Interviewer: One asparagine stands out on this target: a polar side chain on a helical surface lined largely with leucine, isoleucine and valine. The target is a DUF1640 domain-containing protein from Bacillus, and the binder is a small two-helix protein. Here are both sequences.
Target: MEELLKQILTGQDEIRHEIGNMKNEVSEVKTELASVKTEVTAVKKGLGSVKTELKSEISAVKTELKSEILEVKEVVRRIELSRPQDIVALLERMNKNLENKTEVLNKRVFNVEVEIERLKQQ
Starting design: STKEKIKRLIKQIFKRLLIMPLLYYILHYKKSKTGKEKKKAKKEYKKMVKEIERAEKEILKKID

Computed backbone of the complex, before any changes:
């Protein structure tokens, strides 16, 4: 009789210990899950910002290209109405401006590439 | 001759304009996640190059 009661009490203590361990494990999993959710949200936000910037740069390049072609067409349309020296000056100015715009654009593309690479390493 | 100088300046402008489709392709390629999207980016690049070359040819022909 007394030995059976000791076995029951020992079994209850072991069960309580295991329940306590399970509660701790669940708590740790909840903490890790919260940390993962925070990390995922941060990555999604960073990726969204990079995608928006890329979309903007793609649109800007396409728009600038169309604008420059139209500008050359307009200069050529004026050839018969203008002095040759005035046409040459316009084209020289366009060439210099385009050189500067292309250099700026290349630097912006490089900066976007660096930011993409930085996000991949996170 | 002035005419030849005008042609040379136009050719220089179009040579610089060819940099823009290349930059567009690089950005579009970096944005693309699938082979289908990358193939579309290449197609758009080729289309822009053809448009620039066609515009140059038409403009230079008008000067001749």
């Amino acid at each position: 009789m007394e030995e059976l009661l000791k076995q029951i009490l020992t079994g209850q203590d072991e069960i309580r210990h295991e329940i306590g361990n399970m509660k701790n494990e669940v708590s740790e999993v909840k903490t890790e899950l919260a940390s993962v959710k925070t990390e995922v949200t941060a990555v999604k936000k960073g990726l969204g910002s990079v995608k928006t910037e890329l979309k903007s740069e793609i649109s800007a390049v396409k728009t600038e290209l169309k604008s420059e072609i139209l500008e050359v067409k307009e200069v050529v349309r004026r050839i018969e109405l203008s002095r040759p020296q005035d046409i040459v000056a316009l084209l020289e100015r366009m060439n210099k401006n385009l050189e500067n715009k292309t250099e700026v654009l290349n630097k912006r593309v490089f900066n976007v590439e660096v930011e993409i690479e930085r996000l991949k390493q996170q | 001759s002035t005419k030849e100088k005008i042609k040379r300046l136009i050719k220089q402008i179009f040579k610089r304009l060819l940099i823009m489709p290349l930059l567009y392709y690089i950005l579009h390629y970096k944005k693309s996640k699938t082979g289908k999207e990358k193939k579309k980016a290449k197609k758009e690049y080729k289309k822009m190059v053809k448009e620039i070359e066609r515009a140059e040819k038409e403009i230079l022909k008008k000067i001749d």
What faces that asparagine?

Designer: It is the target's Asn95, and the binder's first helix runs past it. In the starting model, Leu9 reaches it with a backbone hydrogen bond, and Gln12 and Arg16 also hydrogen-bond to it. Around it, the binder's Ile6, Ile10, Ile13 and Leu17 press on nonpolar residues such as Leu91 and Leu98. Structures and verdicts alike are computed, not measured, so whether anything here really binds is unknown.

Interviewer: Start with Q12N/L23V. Which better describes this variant: a stronger predicted binder than the parent sequence, or a weaker one?

Designer: Neither; Q12N/L23V is predicted to bind about equally well, so the parent sequence stays. Both substitutions shorten a side chain on the first helix. Gln12 hydrogen-bonds to the target's Asn95, while Asn12 only grazes it. Leu23 packs on Leu105 and Val109, and Val23 makes just light contact there. Ile13 picks up Leu98, which may help offset the losses.

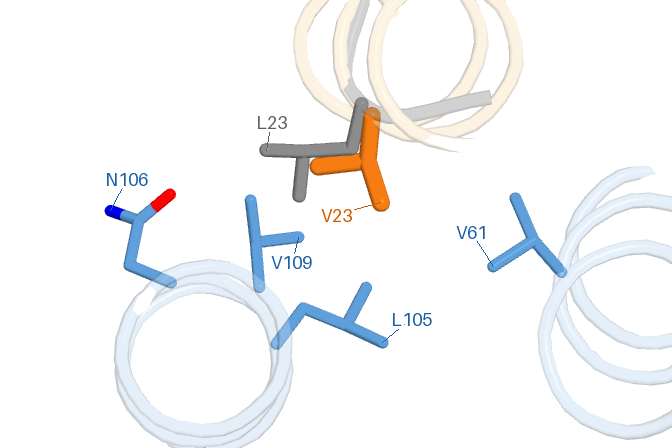
Close-up of L23V, with the old side chain in gray, the new one in orange, and the target's Val61, Leu105, Asn106 and Val109 in blue. Dashes in these pictures mark polar contacts in a single prediction; a bond that most other predictions lack is treated as absent in the text.

Interviewer: Next is L17D, in the middle of the first helix. Does it leave predicted binding intact?

Designer: No, L17D is predicted to impair binding severely, and the parent sequence stays. Leu17 packs on the target's Leu65, Glu68 and Leu98. With Asp17, the model no longer places the binder reliably, so there are no new contacts to read. The likely reason is charge: an acidic group suits neither the leucines nor the like-charged Glu68.

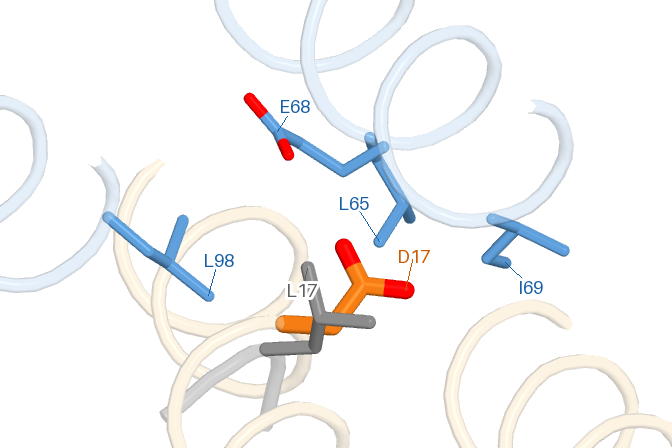
Close-up of L17D, the variant laid onto the earlier design's pose, with the target's Leu65, Glu68, Ile69 and Leu98.

Interviewer: Same position, but nonpolar: L17F. If it were made, would binding be expected to suffer?

Designer: Yes, L17F is predicted to be far worse, and the parent sequence is kept. Yet Phe17 holds every target contact of Leu17 and adds Ile69 and Val72. Elsewhere, Leu9 loses its backbone hydrogen bond to Asn95 and Met20 comes off Glu64. Perhaps the ring is too bulky here and disturbs its neighbors.

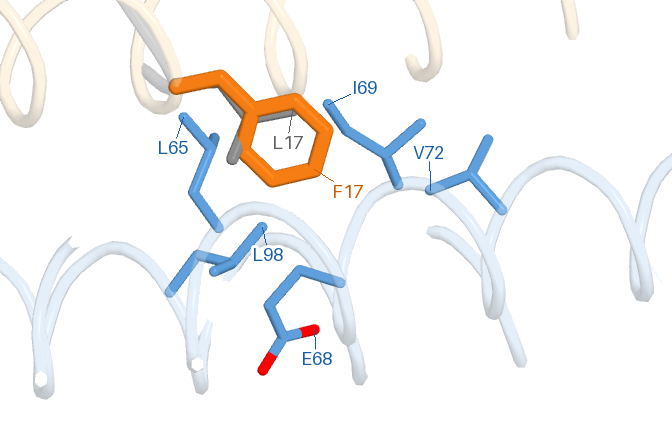
Close-up of L17F, with the target's Leu65, Glu68, Ile69, Val72 and Leu98.

Interviewer: Now H28F/K62A, one substitution on each helix. Is this variant a stronger predicted binder than the parent sequence, or a weaker one?

Designer: A stronger one: H28F/K62A is predicted to bind better and becomes the parent sequence. His28 packs on the target's Ile58, and Phe28 covers Leu54 as well. The binder's residue 62 has no steady target contact before or after. A nonpolar ring plausibly suits this greasy patch better than histidine, but the two substitutions are not separated. Ile13 gains a backbone hydrogen bond to Asn95, while Lys5 and Arg16 lose their salt bridges to Glu92 and Glu99.

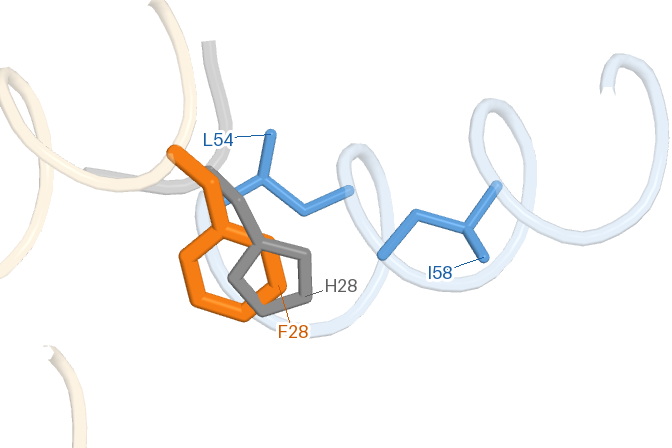
Close-up of H28F, the old binder laid onto the new pose, with the target's Leu54 and Ile58.

Interviewer: P21N/F28W comes next, both on the first helix. Does it leave predicted binding intact?

Designer: Yes, and P21N/F28W is predicted to improve it, so both substitutions carry forward. The direct contacts barely explain why: Asn21 packs on the target's Leu65 as Pro21 does, and Trp28 covers the same Leu54 and Ile58 as Phe28. Lys5 regains its salt bridge to Glu92. Proline fits poorly inside a helix, so replacing it may help, but this round cannot say which substitution matters.

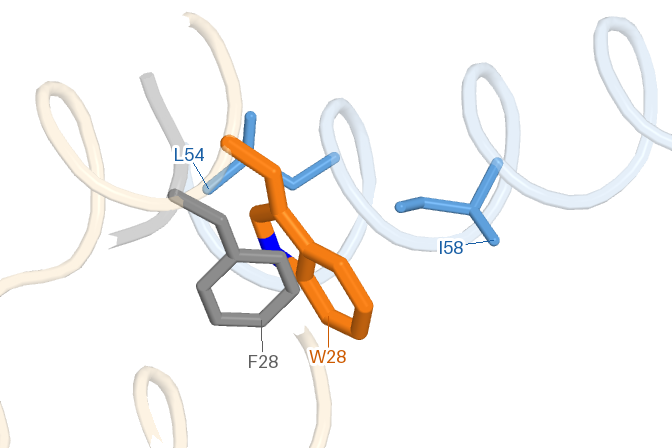
Close-up of F28W, with the target's Leu54 and Ile58.

Interviewer: W28F puts phenylalanine back while keeping Asn21. If it were made, would binding be expected to suffer?

Designer: No, W28F is predicted to improve binding, and it becomes the parent sequence. Trp28 touches the target's Leu54 and Ile58; Phe28 now reaches Glu57 and Val61 too. The smaller, wholly nonpolar ring seems to fit better. This also hints that P21N, rather than the tryptophan, brought the previous gain.

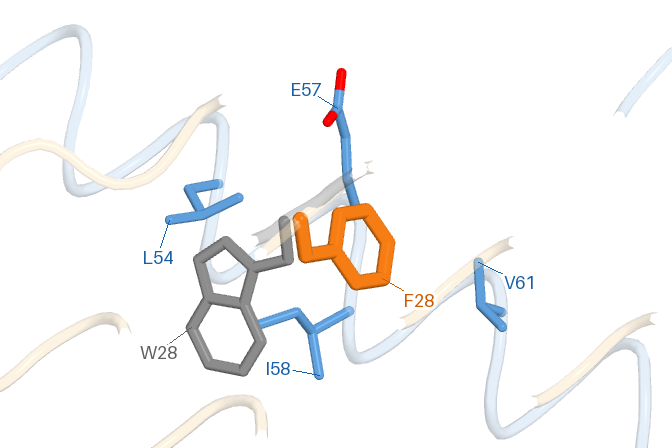
Close-up of W28F, with the target's Leu54, Glu57, Ile58 and Val61.

Interviewer: On the second helix, E58Y. A stronger predicted binder than the parent sequence, or a weaker one?

Designer: Neither; E58Y is predicted to be equivalent, and the parent sequence stays. Glu58 only brushes the target's Lys73, and Tyr58 has no steady contact at all. The position probably lies at the margin of the interface, where little is at stake.

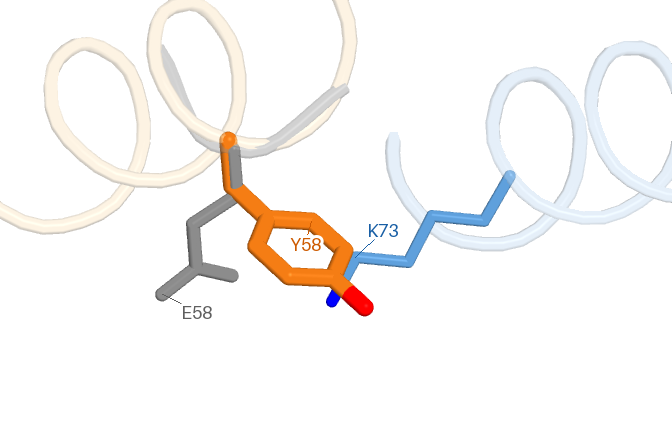
Close-up of E58Y, with the target's Lys73.

Interviewer: E37F sits near the start of that second helix. Does it leave predicted binding intact?

Designer: Yes, E37F is predicted to leave it essentially untouched, and the parent sequence stays. Glu37 packs on the target's Leu54, whereas Phe37 spreads over Leu54, Lys55 and Ile58. But Phe28 lets go of Leu54, so the new ring may partly replace contact already there.

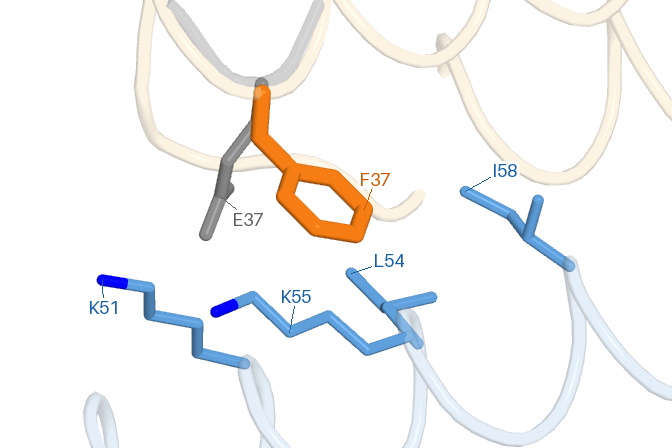
Close-up of E37F, with the target's Lys51, Leu54, Lys55 and Ile58.

Interviewer: N21R/F28L returns to two familiar positions. If it were made, would binding be expected to suffer?

Designer: Yes, N21R/F28L is predicted to be far worse, and the parent sequence is retained. Arg21 still packs on the target's Leu65. Leu28 keeps only Ile58, giving up the Leu54, Glu57 and Val61 that Phe28 covers. Losing the ring's surface is a plausible cause, though the arginine's share is unknown. Leu9 also loses its backbone hydrogen bond to Asn95.

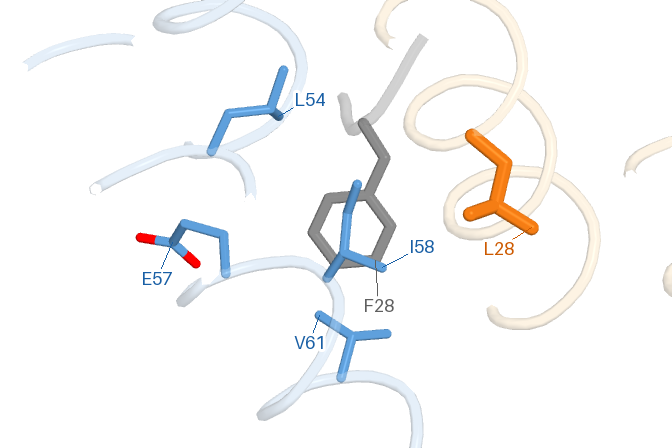
Close-up of F28L, with the target's Leu54, Glu57, Ile58 and Val61.

Interviewer: L9I/I59T touches both helices. Is it a stronger predicted binder than the parent sequence, or a weaker one?

Designer: A weaker one: L9I/I59T is predicted to lose ground, and the parent sequence stays. Ile9 keeps the target's Leu91 and Glu92 but drops Val88 and the backbone hydrogen bond to Asn95. Thr59 trades Val72 and Lys73 for Val76. Threonine is more polar than isoleucine, which may suit these valines less, but the round does not divide the blame.

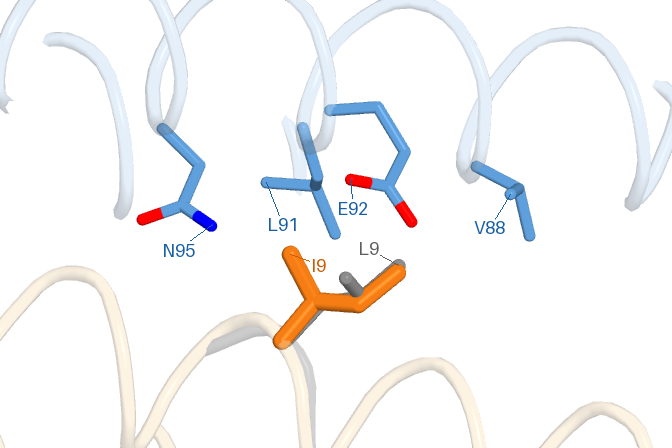
Close-up of L9I, with the target's Val88, Leu91, Glu92 and Asn95.

Interviewer: M20Q/E44A, again one on each helix. Does it leave predicted binding intact?

Designer: Yes, M20Q/E44A is predicted to leave it about the same, so the parent sequence stays. Met20 packs on the target's Leu65, Lys101 and Thr102. Gln20 gives those up, and its side chain hydrogen-bonds to the backbone of Leu98 instead, perhaps a fair exchange. Glu44 packs on Ile58, which Ala44 scarcely reaches.

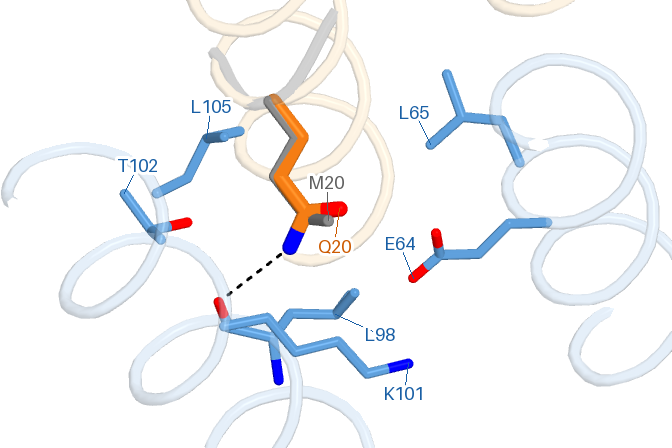
Close-up of M20Q, with the target's Glu64, Leu65, Leu98, Lys101, Thr102 and Leu105.

Interviewer: I10M is a nonpolar swap on the first helix. If it were made, would binding be expected to suffer?

Designer: Yes, I10M is predicted to be far worse, and the parent sequence holds. Ile10 packs on the target's Val72 and Leu91; Met10 keeps Leu91 but shifts to Val75 and Val76. Ile13 loses its backbone hydrogen bond to Asn95. The longer, more flexible side chain may fit poorly where compact isoleucine sits.

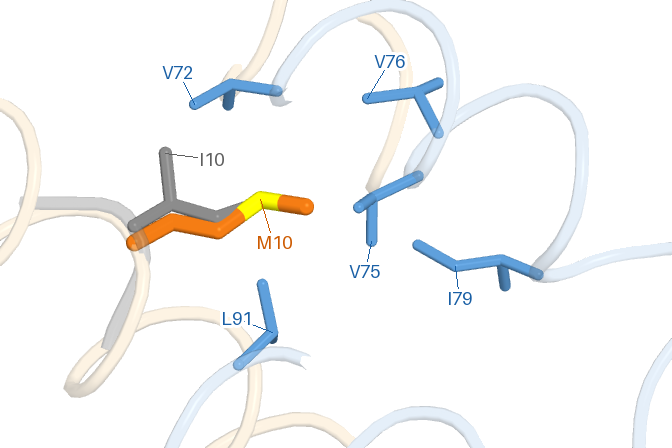
Close-up of I10M, with the target's Val72, Val75, Val76, Ile79 and Leu91.

Interviewer: What about R16K/M20I: a stronger predicted binder than the parent sequence, or a weaker one?

Designer: Neither; R16K/M20I is predicted to be equivalent, and the parent sequence stays. Lys16 keeps the positive charge and all of Arg16's contacts: the hydrogen bond to the target's Asn95 and the packing on Leu98 and Glu99. Ile20 leaves Leu65, Lys101 and Thr102 for Leu98 and Leu105, so one nonpolar side chain seems able to stand in for another.

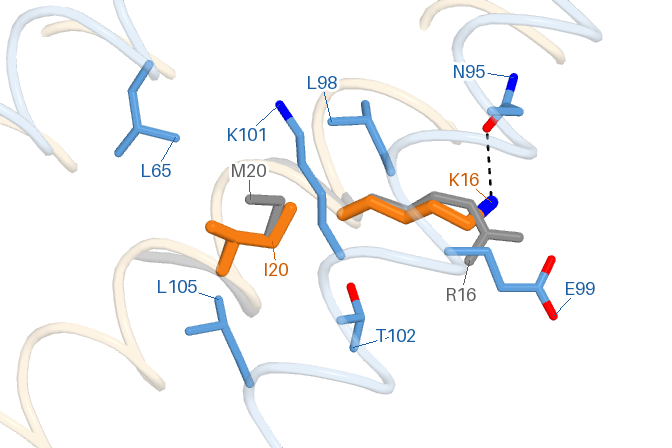
Close-up of R16K and M20I, with the target's Leu65, Asn95, Leu98, Glu99, Lys101, Thr102 and Leu105.

Interviewer: I6L looks gentle. Does it leave predicted binding intact?

Designer: No, I6L is predicted to impair binding severely, and the parent sequence stays. Ile6 packs on the target's Ile87 and Leu91; Leu6 keeps Ile87 but swaps Leu91 for Val88. Thr2 comes off Pro84, and Ile10 and Ile13 come off Val72. The two side chains match in size and polarity, so shape may matter, but the contacts don't fully explain so large a drop.

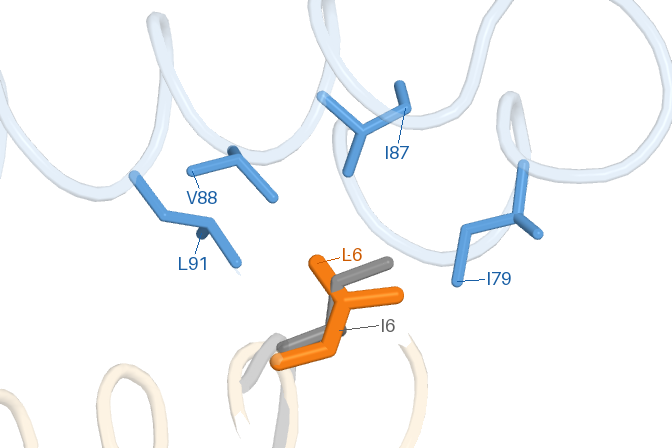
Close-up of I6L, with the target's Ile79, Ile87, Val88 and Leu91.

Interviewer: I6S/E51L makes that same position small and polar. If it were made, would binding be expected to suffer?

Designer: Yes, I6S/E51L is predicted to be worse, and the parent sequence remains. Ser6 only skims the target's Ile87, Val88 and Leu91, while Leu51 packs on Lys66 just as Glu51 does. Leu9 and Ile13 both lose their backbone hydrogen bonds to Asn95. Lost nonpolar contact at position 6 is the likelier cause, though the pair is untested separately.

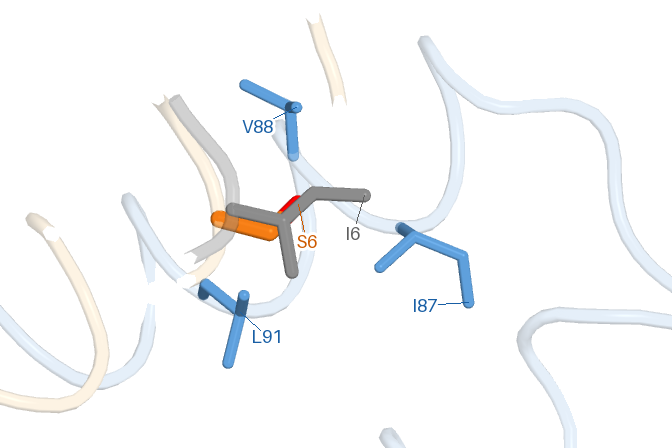
Close-up of I6S, with the target's Ile87, Val88 and Leu91.

Interviewer: L9Y/L23M enlarges one side chain and makes another more flexible. Is it a stronger predicted binder than the parent sequence, or a weaker one?

Designer: A weaker one: L9Y/L23M is predicted to fall behind, and the parent sequence stays. Tyr9 keeps all of Leu9's contacts, including the backbone hydrogen bond to the target's Asn95. Met23 gains Thr102 but loses Val109, and Lys5 loses its salt bridge to Glu92. These changes don't clearly explain the result or single out a culprit.

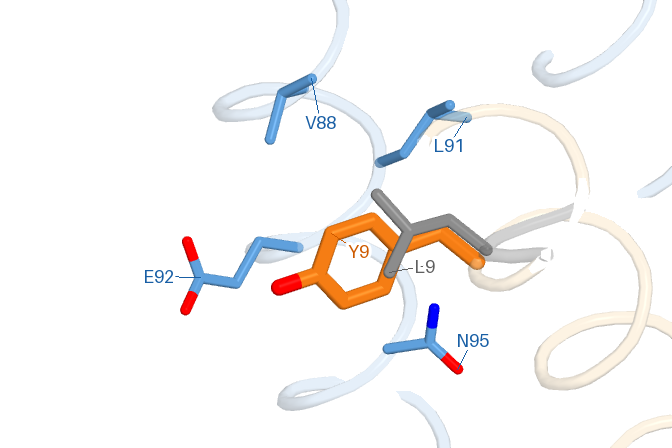
Close-up of L9Y, with the target's Val88, Leu91, Glu92 and Asn95.

Interviewer: And R16Y, which removes a positive charge beside Glu99: does it leave predicted binding intact?

Designer: Yes, R16Y is predicted to leave it essentially unchanged, and the parent sequence stays. Tyr16 loses the hydrogen bond to the target's Asn95 but still packs on Leu98 and Glu99. That retained packing may be enough, since Leu9 and Ile13 still hold Asn95 through their backbones.

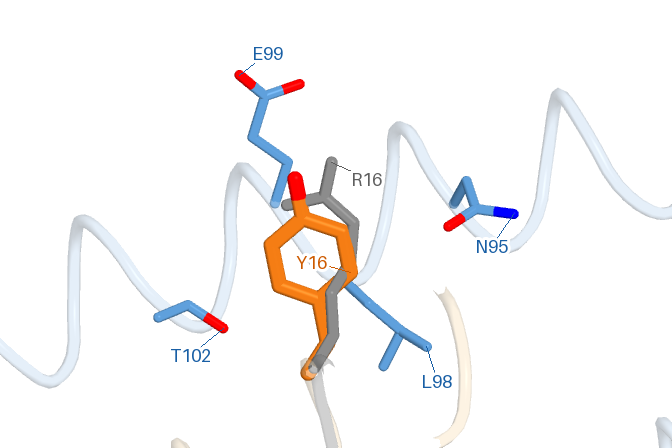
Close-up of R16Y, with the target's Asn95, Leu98, Glu99 and Thr102.

Interviewer: So which sequence is the overall best?

Designer: The one set by W28F. It differs from the starting design by P21N, H28F and K62A, and is predicted to bind far better.
Final design: STKEKIKRLIKQIFKRLLIMNLLYYILFYKKSKTGKEKKKAKKEYKKMVKEIERAEKEILKAID

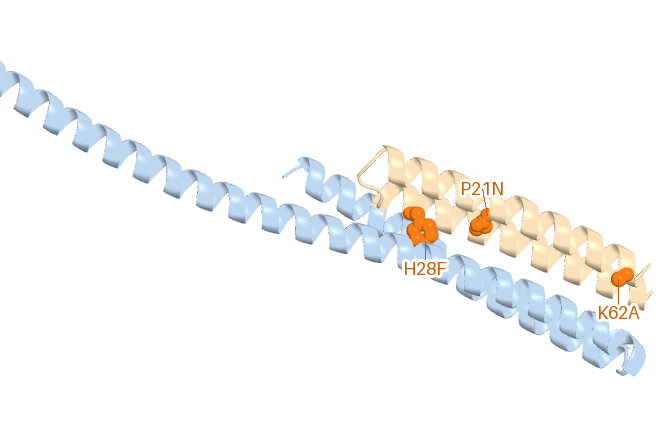
The whole final complex, target in pale blue and binder in pale orange, with the side chains that differ from the starting design as orange spheres.

Interviewer: What does this target want from a binder?

Designer: The predictions favor a first helix with a closely fitted nonpolar face. Position 17 wants leucine, not a charge or a bulky ring. Positions 6 and 10 want isoleucine; even leucine at 6 or methionine at 10 is predicted to cost a great deal. Leucine looks best at 9, though both alternatives there came with a partner substitution. At 28, against the target's Leu54 and Ile58, phenylalanine is favored over tryptophan, and probably over histidine and leucine.

Asn95 is best met by the backbone at Leu9 and Ile13, with side chains at 12 and 16 as helpers that look replaceable. Position 16 accepts arginine, lysine or tyrosine, and position 20 tolerates methionine, glutamine or isoleucine. At 21, asparagine seems preferable to proline, while arginine remains unresolved. Positions 37 and 58 offer little to gain from an added ring. What to avoid is charge or extra bulk at the tight nonpolar positions, and the assumption that more contacts mean stronger binding: Phe17 touches more of the target and is still predicted to be far worse.